# Fitting a minibinder to the edge of a HicB antitoxin

An exposed β-strand poses an awkward chemical problem. Its backbone offers hydrogen bonds, but a partner must also accommodate the side chains beside them, which here mix greasy groups with charges of both signs. The target was a type II toxin-antitoxin system HicB family antitoxin from Ignavibacteriota, and the binder was a 78-residue miniprotein. All structures and binding effects here were computed rather than measured, and may be mistaken.

Target sequence: MEAHLEIRIPVVVFKDEDDDIWYAYSPVLEITGYGENEDEAKASFEIVLQETIEYMVTHDTLEAELRRLGWKKAKGRQTPPAMETLLKKDEGLRRMMATQHSLSYRPVPVIQ

Starting binder: MSKEQKEFLKEVLEDVEELKKDGDKVEITEFKKSKDGTKLKVQVMVNNSFSIDFSFDDGSDYEYSENFSEEDIKELLN

Structure prediction before any mutation:
Amino acid sequence: MEAHLEIRIPVVVFKDEDDDIWYAYSPVLEITGYGENEDEAKASFEIVLQETIEYMVTHDTLEAELRRLGWKKAKGRQTPPAMETLLKKDEGLRRMMATQHSLSYRPVPVIQ
Amino acid sequence: MSKEQKEFLKEVLEDVEELKKDGDKVEITEFKKSKDGTKLKVQVMVNNSFSIDFSFDDGSDYEYSENFSEEDIKELLN
């Protein structure tokens, strides 16, 4: 018998016209995956995400890094900053969102 | 519905209410259960920016098959 909670974060997926490479970027974690196509970029993102979270957990830096990134802790759980908040302060993200892109919501491993 | 499932749904609704109290835009975008009623899933979108996916699984292999509203969840708890 299992009860489970999972946070899914926004991932901006786009092709960079300058280098002809696909990127999968999450502004709430500042994590980037890339590849020759959309699927490869997403797969790369998942690998980087898993490794980044594992690193922060094993080095006991997760809470400090999430706080720096604007995450909030409520009821013992971390929640990411709103996209609207990030768009106000990040010109790069605004440009990214103004070009052809898609949004994907991806699960984040082990965040409390 | 089991006691554990009712408690699960109550906790989800409490979390939704706490987010709303903080001024967040909160929307239940999915509520699903399996055909045999052993699995529950509630997806909550916050500020159109991220989701919190709550799931309860009594060990069934059945896929989620039904979609319900927030009002439906409240009715199940009555």

In the starting model, the binder's third strand paired with the target's, with Ser51, Asp53 and Ser55 making backbone hydrogen bonds to target Arg8, Glu6 and His4. Binder Ser49 and Phe50 lay against the target stretch from Thr79 to Met83, while the binder's first helix reached target Lys75 and Arg77. A script chose the changes, and each variant was compared with the baseline, the best design up to that point.

## 1. Gln43Arg and Phe50Ala

Together, these changes were predicted to improve binding. In the binder's third strand, Phe50 had packed on target Thr79 and Pro80, and the smaller alanine kept only Pro80. Binder Val46 and Asn47 gained contacts around target Pro80 and Ala82, although Ser49 and Ile52 lost some of theirs. Removing the ring may have let this region settle closer.

In the second strand, Gln43 had made no steady contact, and arginine put a positive charge near target Arg8, hardly an obvious benefit. Neither change was tested alone, and both entered the baseline.

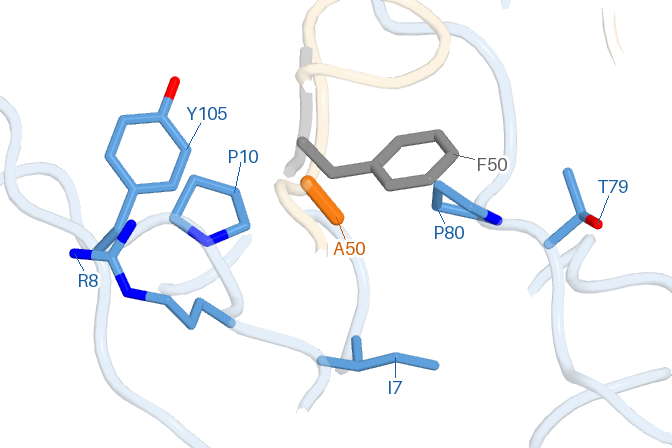
Phe50Ala near target Thr79 and Pro80, with the old side chain in gray, the new one in orange and target residues in blue. Throughout, dashed lines are the polar contacts of just the one model drawn; the text counts only contacts that most of the models share.

## 2. Ser49Arg

This change was predicted to weaken binding sharply. At the start of the binder's third strand, Ser49 had hydrogen-bonded to the backbone of target Pro81 and packed against Met83. With arginine, the binder could not be placed reliably. A long, charged side chain probably suited this close approach to the backbone poorly, and serine stayed.

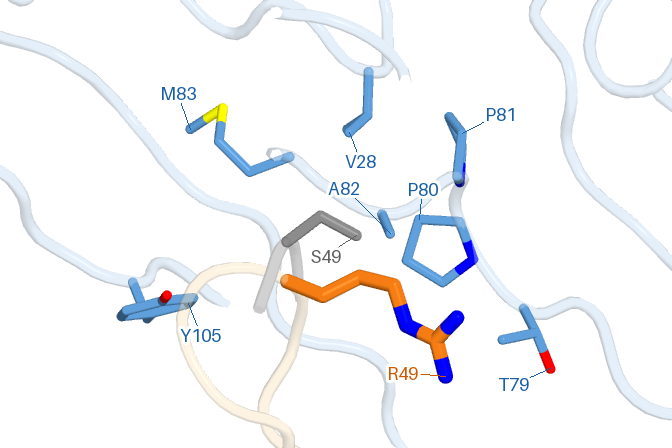
Ser49Arg beside target Pro81, Ala82 and Met83.

## 3. Asn47Phe

The variant came out far behind in the prediction. Asn47, in the loop between the binder's second and third strands, had hydrogen-bonded to the backbone of target Pro80, packed on Ala82 and made a backbone-to-backbone bond with Met83. Phenylalanine gave no dependable complex. Its ring is bulkier and cannot replace the amide's hydrogen bonding, either of which could explain the result.

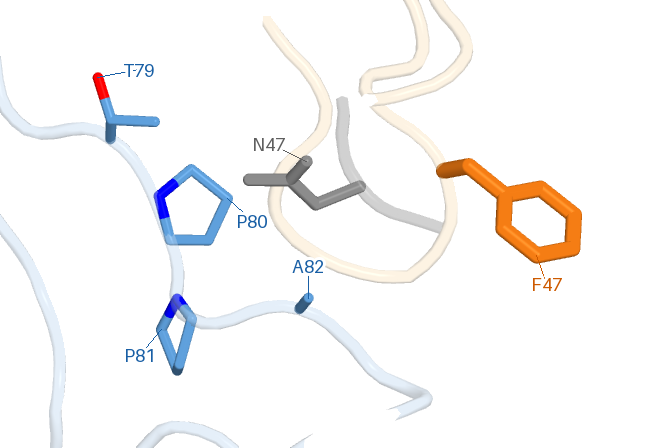
Asn47Phe overlaid on the baseline pose, near target Pro80, Pro81 and Ala82.

## 4. Glu18Lys and Phe56Tyr

Predicted binding hardly moved. Reversing the charge at position 18, in the binder's first helix, removed a salt bridge to target Lys75 and left only a glancing contact. Loop residue Phe56 had grazed target Glu2 and Ala3, whereas tyrosine packed on Met1. The effects may have cancelled, or both may have been small. Neither change was kept.

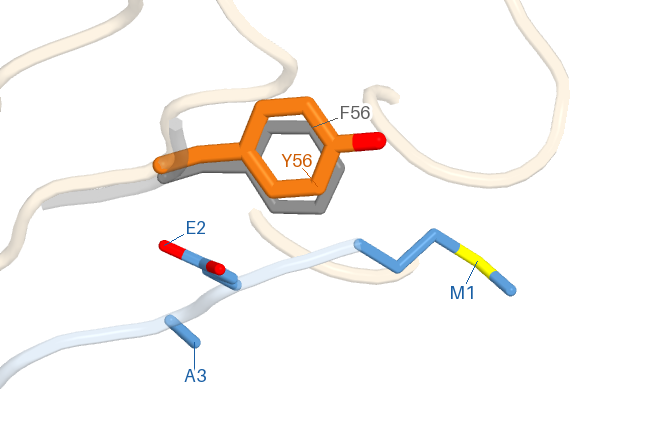
Phe56Tyr beside target Met1, Glu2 and Ala3.

## 5. Asp15Glu and Asn47Phe

This pair was predicted to impair binding severely. Asp15, in the binder's first helix, had formed a salt bridge with target Arg77, and glutamate preserved the charge, but no trustworthy pose emerged. Asn47Phe had done similar damage alone, so the result said little about Glu15.

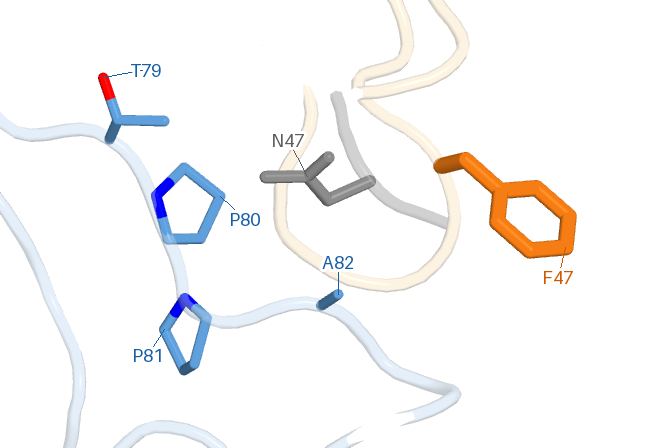
Asn47Phe overlaid on the baseline pose, beside target Thr79 through Ala82.

## 6. Asn47Asp and Ser49Gly

The two changes were predicted to diminish binding greatly, and the complex became uncertain. Aspartate is about the size of asparagine but lacks its side-chain hydrogen bond donor, and glycine has no hydroxyl at all. The binder may therefore have lost its holds on the backbone of both target Pro80 and Pro81, though the two effects could not be separated.

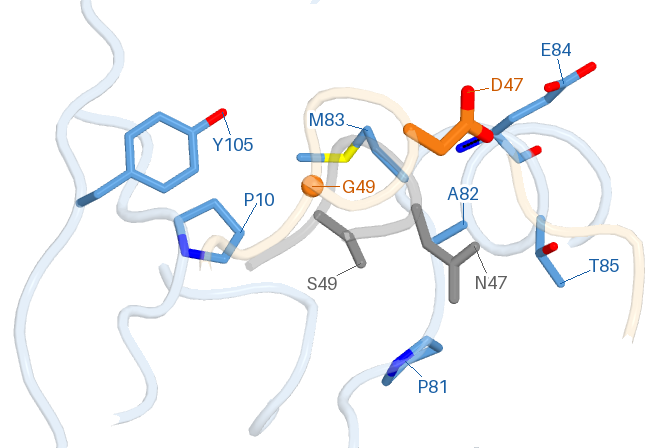
Ser49Gly and Asn47Asp near target Pro81, Ala82 and Met83.

## 7. Met45Val

Valine was predicted to weaken binding. Met45, in the binder's second strand, had packed on target Tyr105, and its replacement made no lasting contact. Valine is hydrophobic and comfortable in strands, but it was apparently too short to reach the ring. Methionine remained in the baseline.

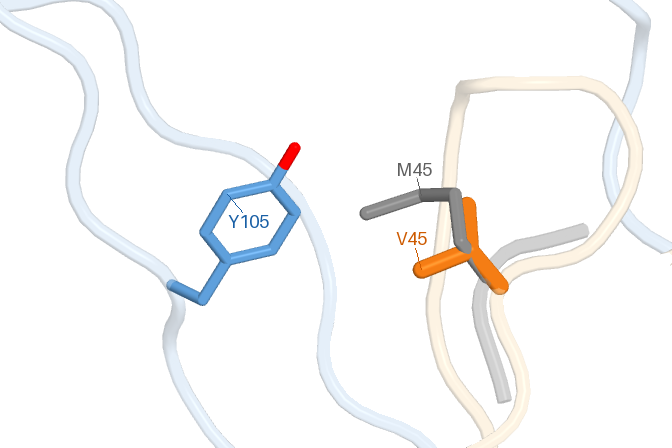
Met45Val opposite target Tyr105.

## 8. Asn48Gly, Phe56Tyr and Asp58Pro

These three loop changes came out level with the baseline in the prediction. Gly48 brushed target Met83, as asparagine had, and also Tyr105. Tyr56 again packed on target Met1, and Pro58 rested on His4 where aspartate had made no steady contact. Binder Arg43 also gained packing on target Arg8. The extra contacts brought no clear benefit, and the changes were dropped.

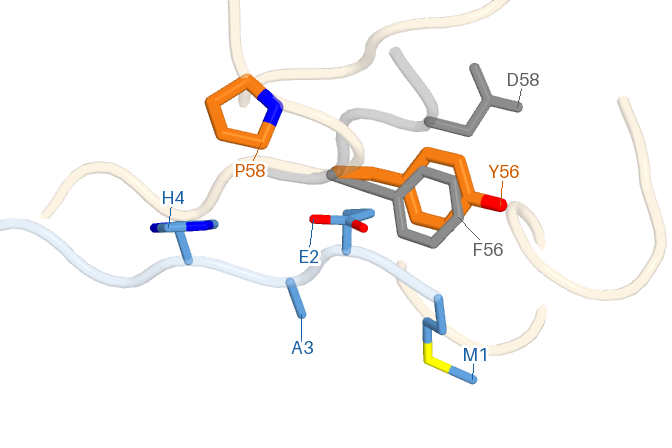
Phe56Tyr and Asp58Pro near target Met1 through His4.

## 9. Asp15Ala, Arg43His and Ser49Arg

The trio finished far behind in the prediction, with no reliable binding position. Alanine removed the acid that had paired with target Arg77, while histidine should have eased the like-charge encounter with target Arg8. Ser49Arg had been very damaging alone and could account for the outcome, leaving the other two changes hard to judge.

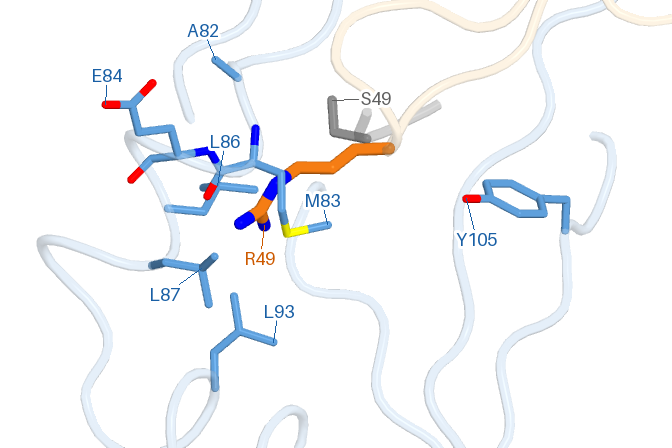
Ser49Arg overlaid on the baseline pose, near target Ala82, Met83 and Tyr105.

## 10. Asn47Met and Asp53Glu

A steep decline followed, with the pair predicted to impair binding heavily. Methionine removed the amide that had bonded to the backbone of target Pro80. In the binder's third strand, Asp53 had paired with the backbone of target Glu6 despite their like charges, and glutamate lengthened that acid. With no convincing pose to inspect, either change could have been responsible.

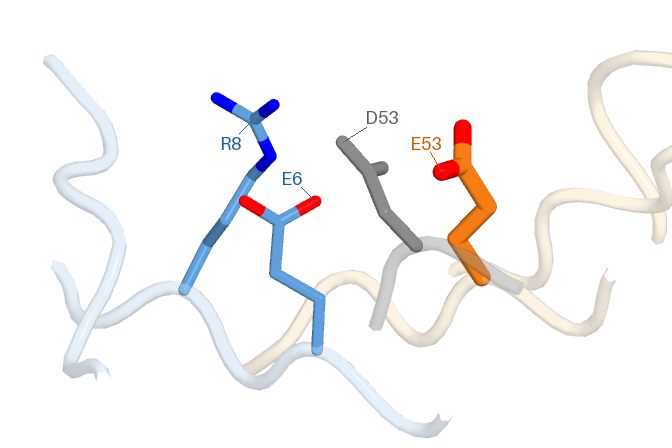
Asp53Glu beside target Glu6 and Arg8.

## 11. Asn47Met, Asp53Tyr and Asp58His

This combination was predicted to weaken binding drastically, and it left the binder's placement unresolved. Tyrosine replaced the charge near target Glu6 with a large ring, while histidine replaced a loop residue with no steady target contact. The loss of the Asn47 amide was again a plausible cause, though not an isolated one.

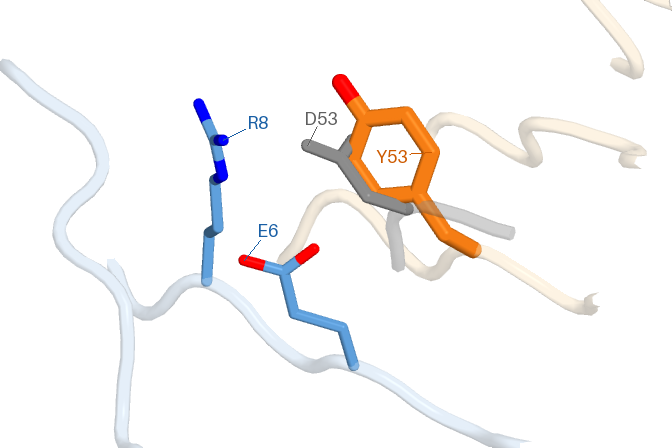
Asp53Tyr beside target Glu6 and Arg8.

## 12. Asp15Glu, Met45Leu and Phe56Asn

The three changes were predicted to boost binding. Glu15 maintained the salt bridge to target Arg77, and Leu45 kept the packing on target Tyr105 that the shorter valine had lost. Asn56 only skimmed target Glu2, and binder Asp57 lost a backbone hydrogen bond to that residue. These contacts did not explain the gain, and no single change could be credited. All three were carried forward.

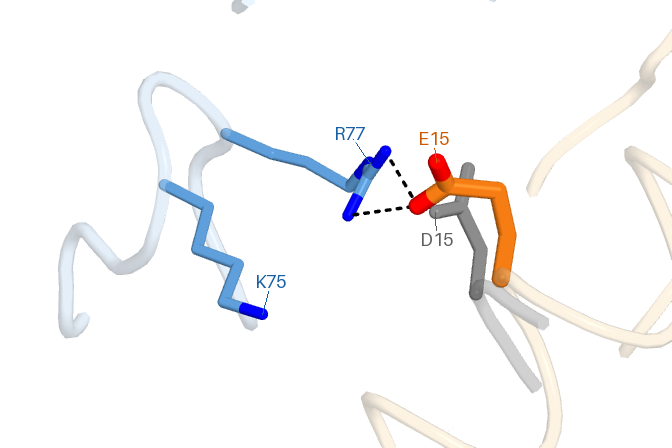
Asp15Glu near target Lys75 and Arg77.

## 13. Asp53Leu

On its own, leucine was predicted to diminish binding substantially. It kept the backbone bond to target Glu6 and removed the like-charge pairing, but binder Ser51 lost a hydrogen bond to target Arg8. Aspartate may have helped hold that arginine within a polar network, a role a hydrocarbon could not fill. Asp53 stayed.

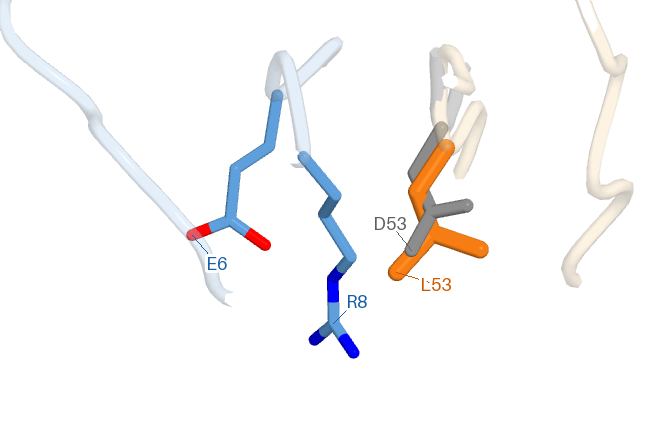
Asp53Leu beside target Glu6 and Arg8.

## 14. Ser51Glu

Glutamate was predicted to strengthen binding. Ser51, in the binder's third strand, had made a backbone bond and a further hydrogen bond to target Arg8. Glu51 kept the backbone pairing, formed a salt bridge with Arg8 and packed on both Arg8 and target Tyr105. Binder Arg43 gained packing on Arg8 too. The added reach and complementary charge probably both helped, and this variant became the baseline.

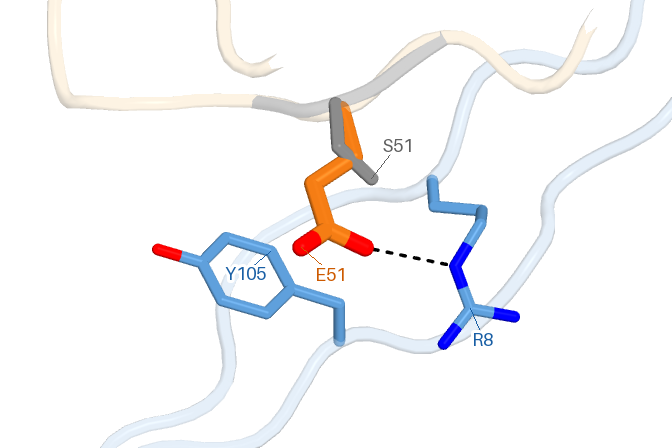
Ser51Glu with target Arg8 and Tyr105.

## 15. Asp24Glu, Asn47Ser and Ala50Ile

In the prediction, this variant fell far behind and had no well-defined pose. Binder loop residue Asp24 had packed on target Thr79, while Asn47 and Ala50 both met target Pro80. Serine might have been too short to reproduce the asparagine's hydrogen bond, and isoleucine might have crowded the proline, but the individual effects remained unknown.

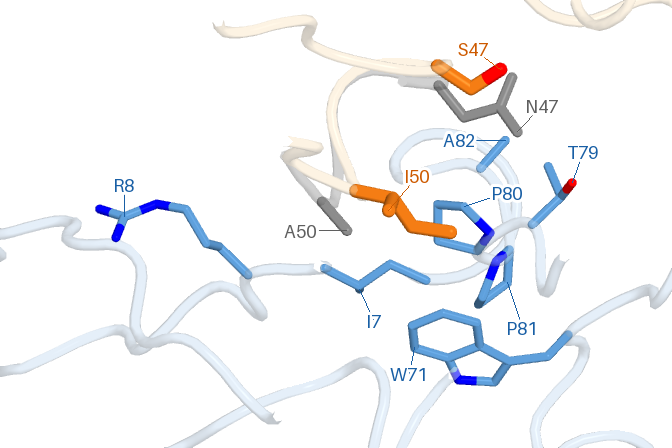
Ala50Ile and Asn47Ser overlaid on the baseline pose, near target Thr79 through Ala82.

## 16. Asn56Phe and Ser65Glu

These changes were predicted to leave binding essentially unchanged. Asn56 had made slight contact with target His4, and phenylalanine found no steady partner. Position 65, in the binder's fourth strand, had no lasting target contact with either side chain, which fitted the flat result. The baseline stood.

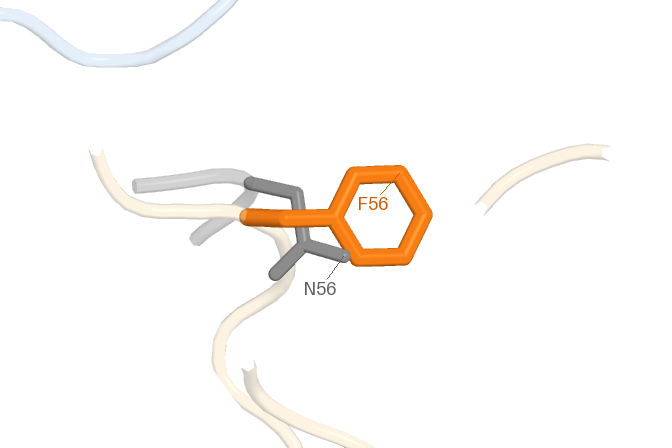
Asn56Phe, with no target residue close enough to be drawn.

## 17. Leu19Asp and Ser49Arg

The pair was predicted to impair binding markedly. In the binder's first helix, Leu19 had packed on target Arg77, whereas aspartate formed salt bridges to both Lys75 and Arg77. Arg49 gave up the serine's contacts, instead bonding to the backbone of target Pro80 and packing on Thr79 and Ala82.

Binder Asp22 gained a salt bridge to target Lys75, but Glu18 lost its own, and Asp24 and Val46 lost their packing on target Thr79 and Pro80. The new charge pairs evidently did not compensate. Given its showing alone, Arg49 was the likelier cause.

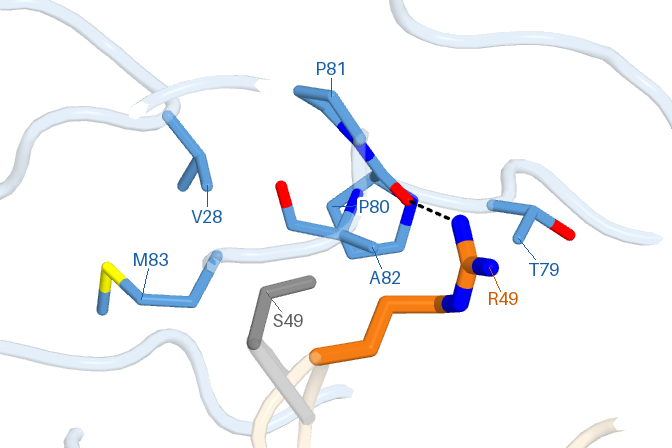
Ser49Arg beside target Thr79 through Met83.

## 18. Lys21Glu, Phe31Tyr and Asn56Phe

The prediction put this variant about even with the baseline. Binder positions 21, in the first helix, and 31, in the first strand, had no steady target contact before or after. Phe56 packed on target Met1 this time, replacing the asparagine's light touch on His4, without an evident benefit. None of the changes was retained.

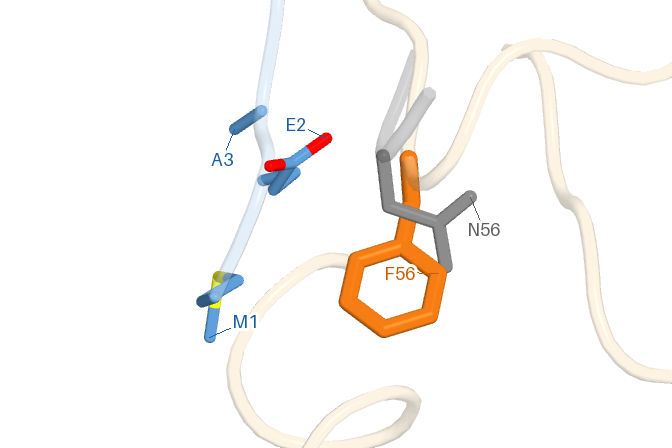
Asn56Phe near target Met1, Glu2 and Ala3.

## What the predictions favor

The best design was variant 14, which carried Asp15Glu, Gln43Arg, Met45Leu, Phe50Ala, Ser51Glu and Phe56Asn. It came out far ahead of the starting binder in the prediction, with a confidently modelled interface.

Final binder: MSKEQKEFLKEVLEEVEELKKDGDKVEITEFKKSKDGTKLKVRVLVNNSAEIDFSNDDGSDYEYSENFSEEDIKELLN

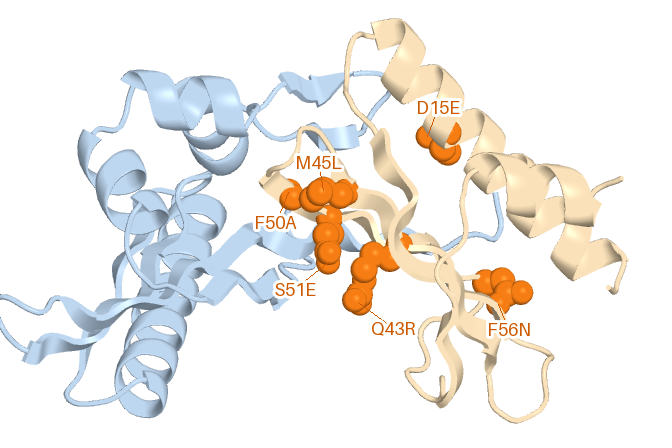
The final complex, with the target in pale blue, the binder in pale orange and side chains that differ from the start as orange spheres.

The predictions favor a binder strand paired with target His4, Glu6 and Arg8, with Ile52 and Phe54 covering target Leu5. Glutamate suits binder position 51, where it reaches target Arg8 and Tyr105. Position 53 is best left as aspartate despite the neighboring target acid, since leucine there was costly.

Along target Pro80 to Met83, the models prefer compact polar side chains that bond to backbone: binder Asn47 and Ser49. Every variant that replaced either fared much worse, although only Phe47 and Arg49 were tested alone. Alanine fits at binder position 50, and position 45 needs a hydrophobic side chain long enough to reach target Tyr105, such as leucine or methionine.

On the binder's helix, the favored design holds acids at 15 and 18 opposite target Arg77 and Lys75, though the evidence that these are essential is weaker. Added packing around target Met1 offered no clear predicted gain. The main things to avoid are bulky replacements at binder positions 47 and 49, a short side chain at 45 and a greasy one at 53.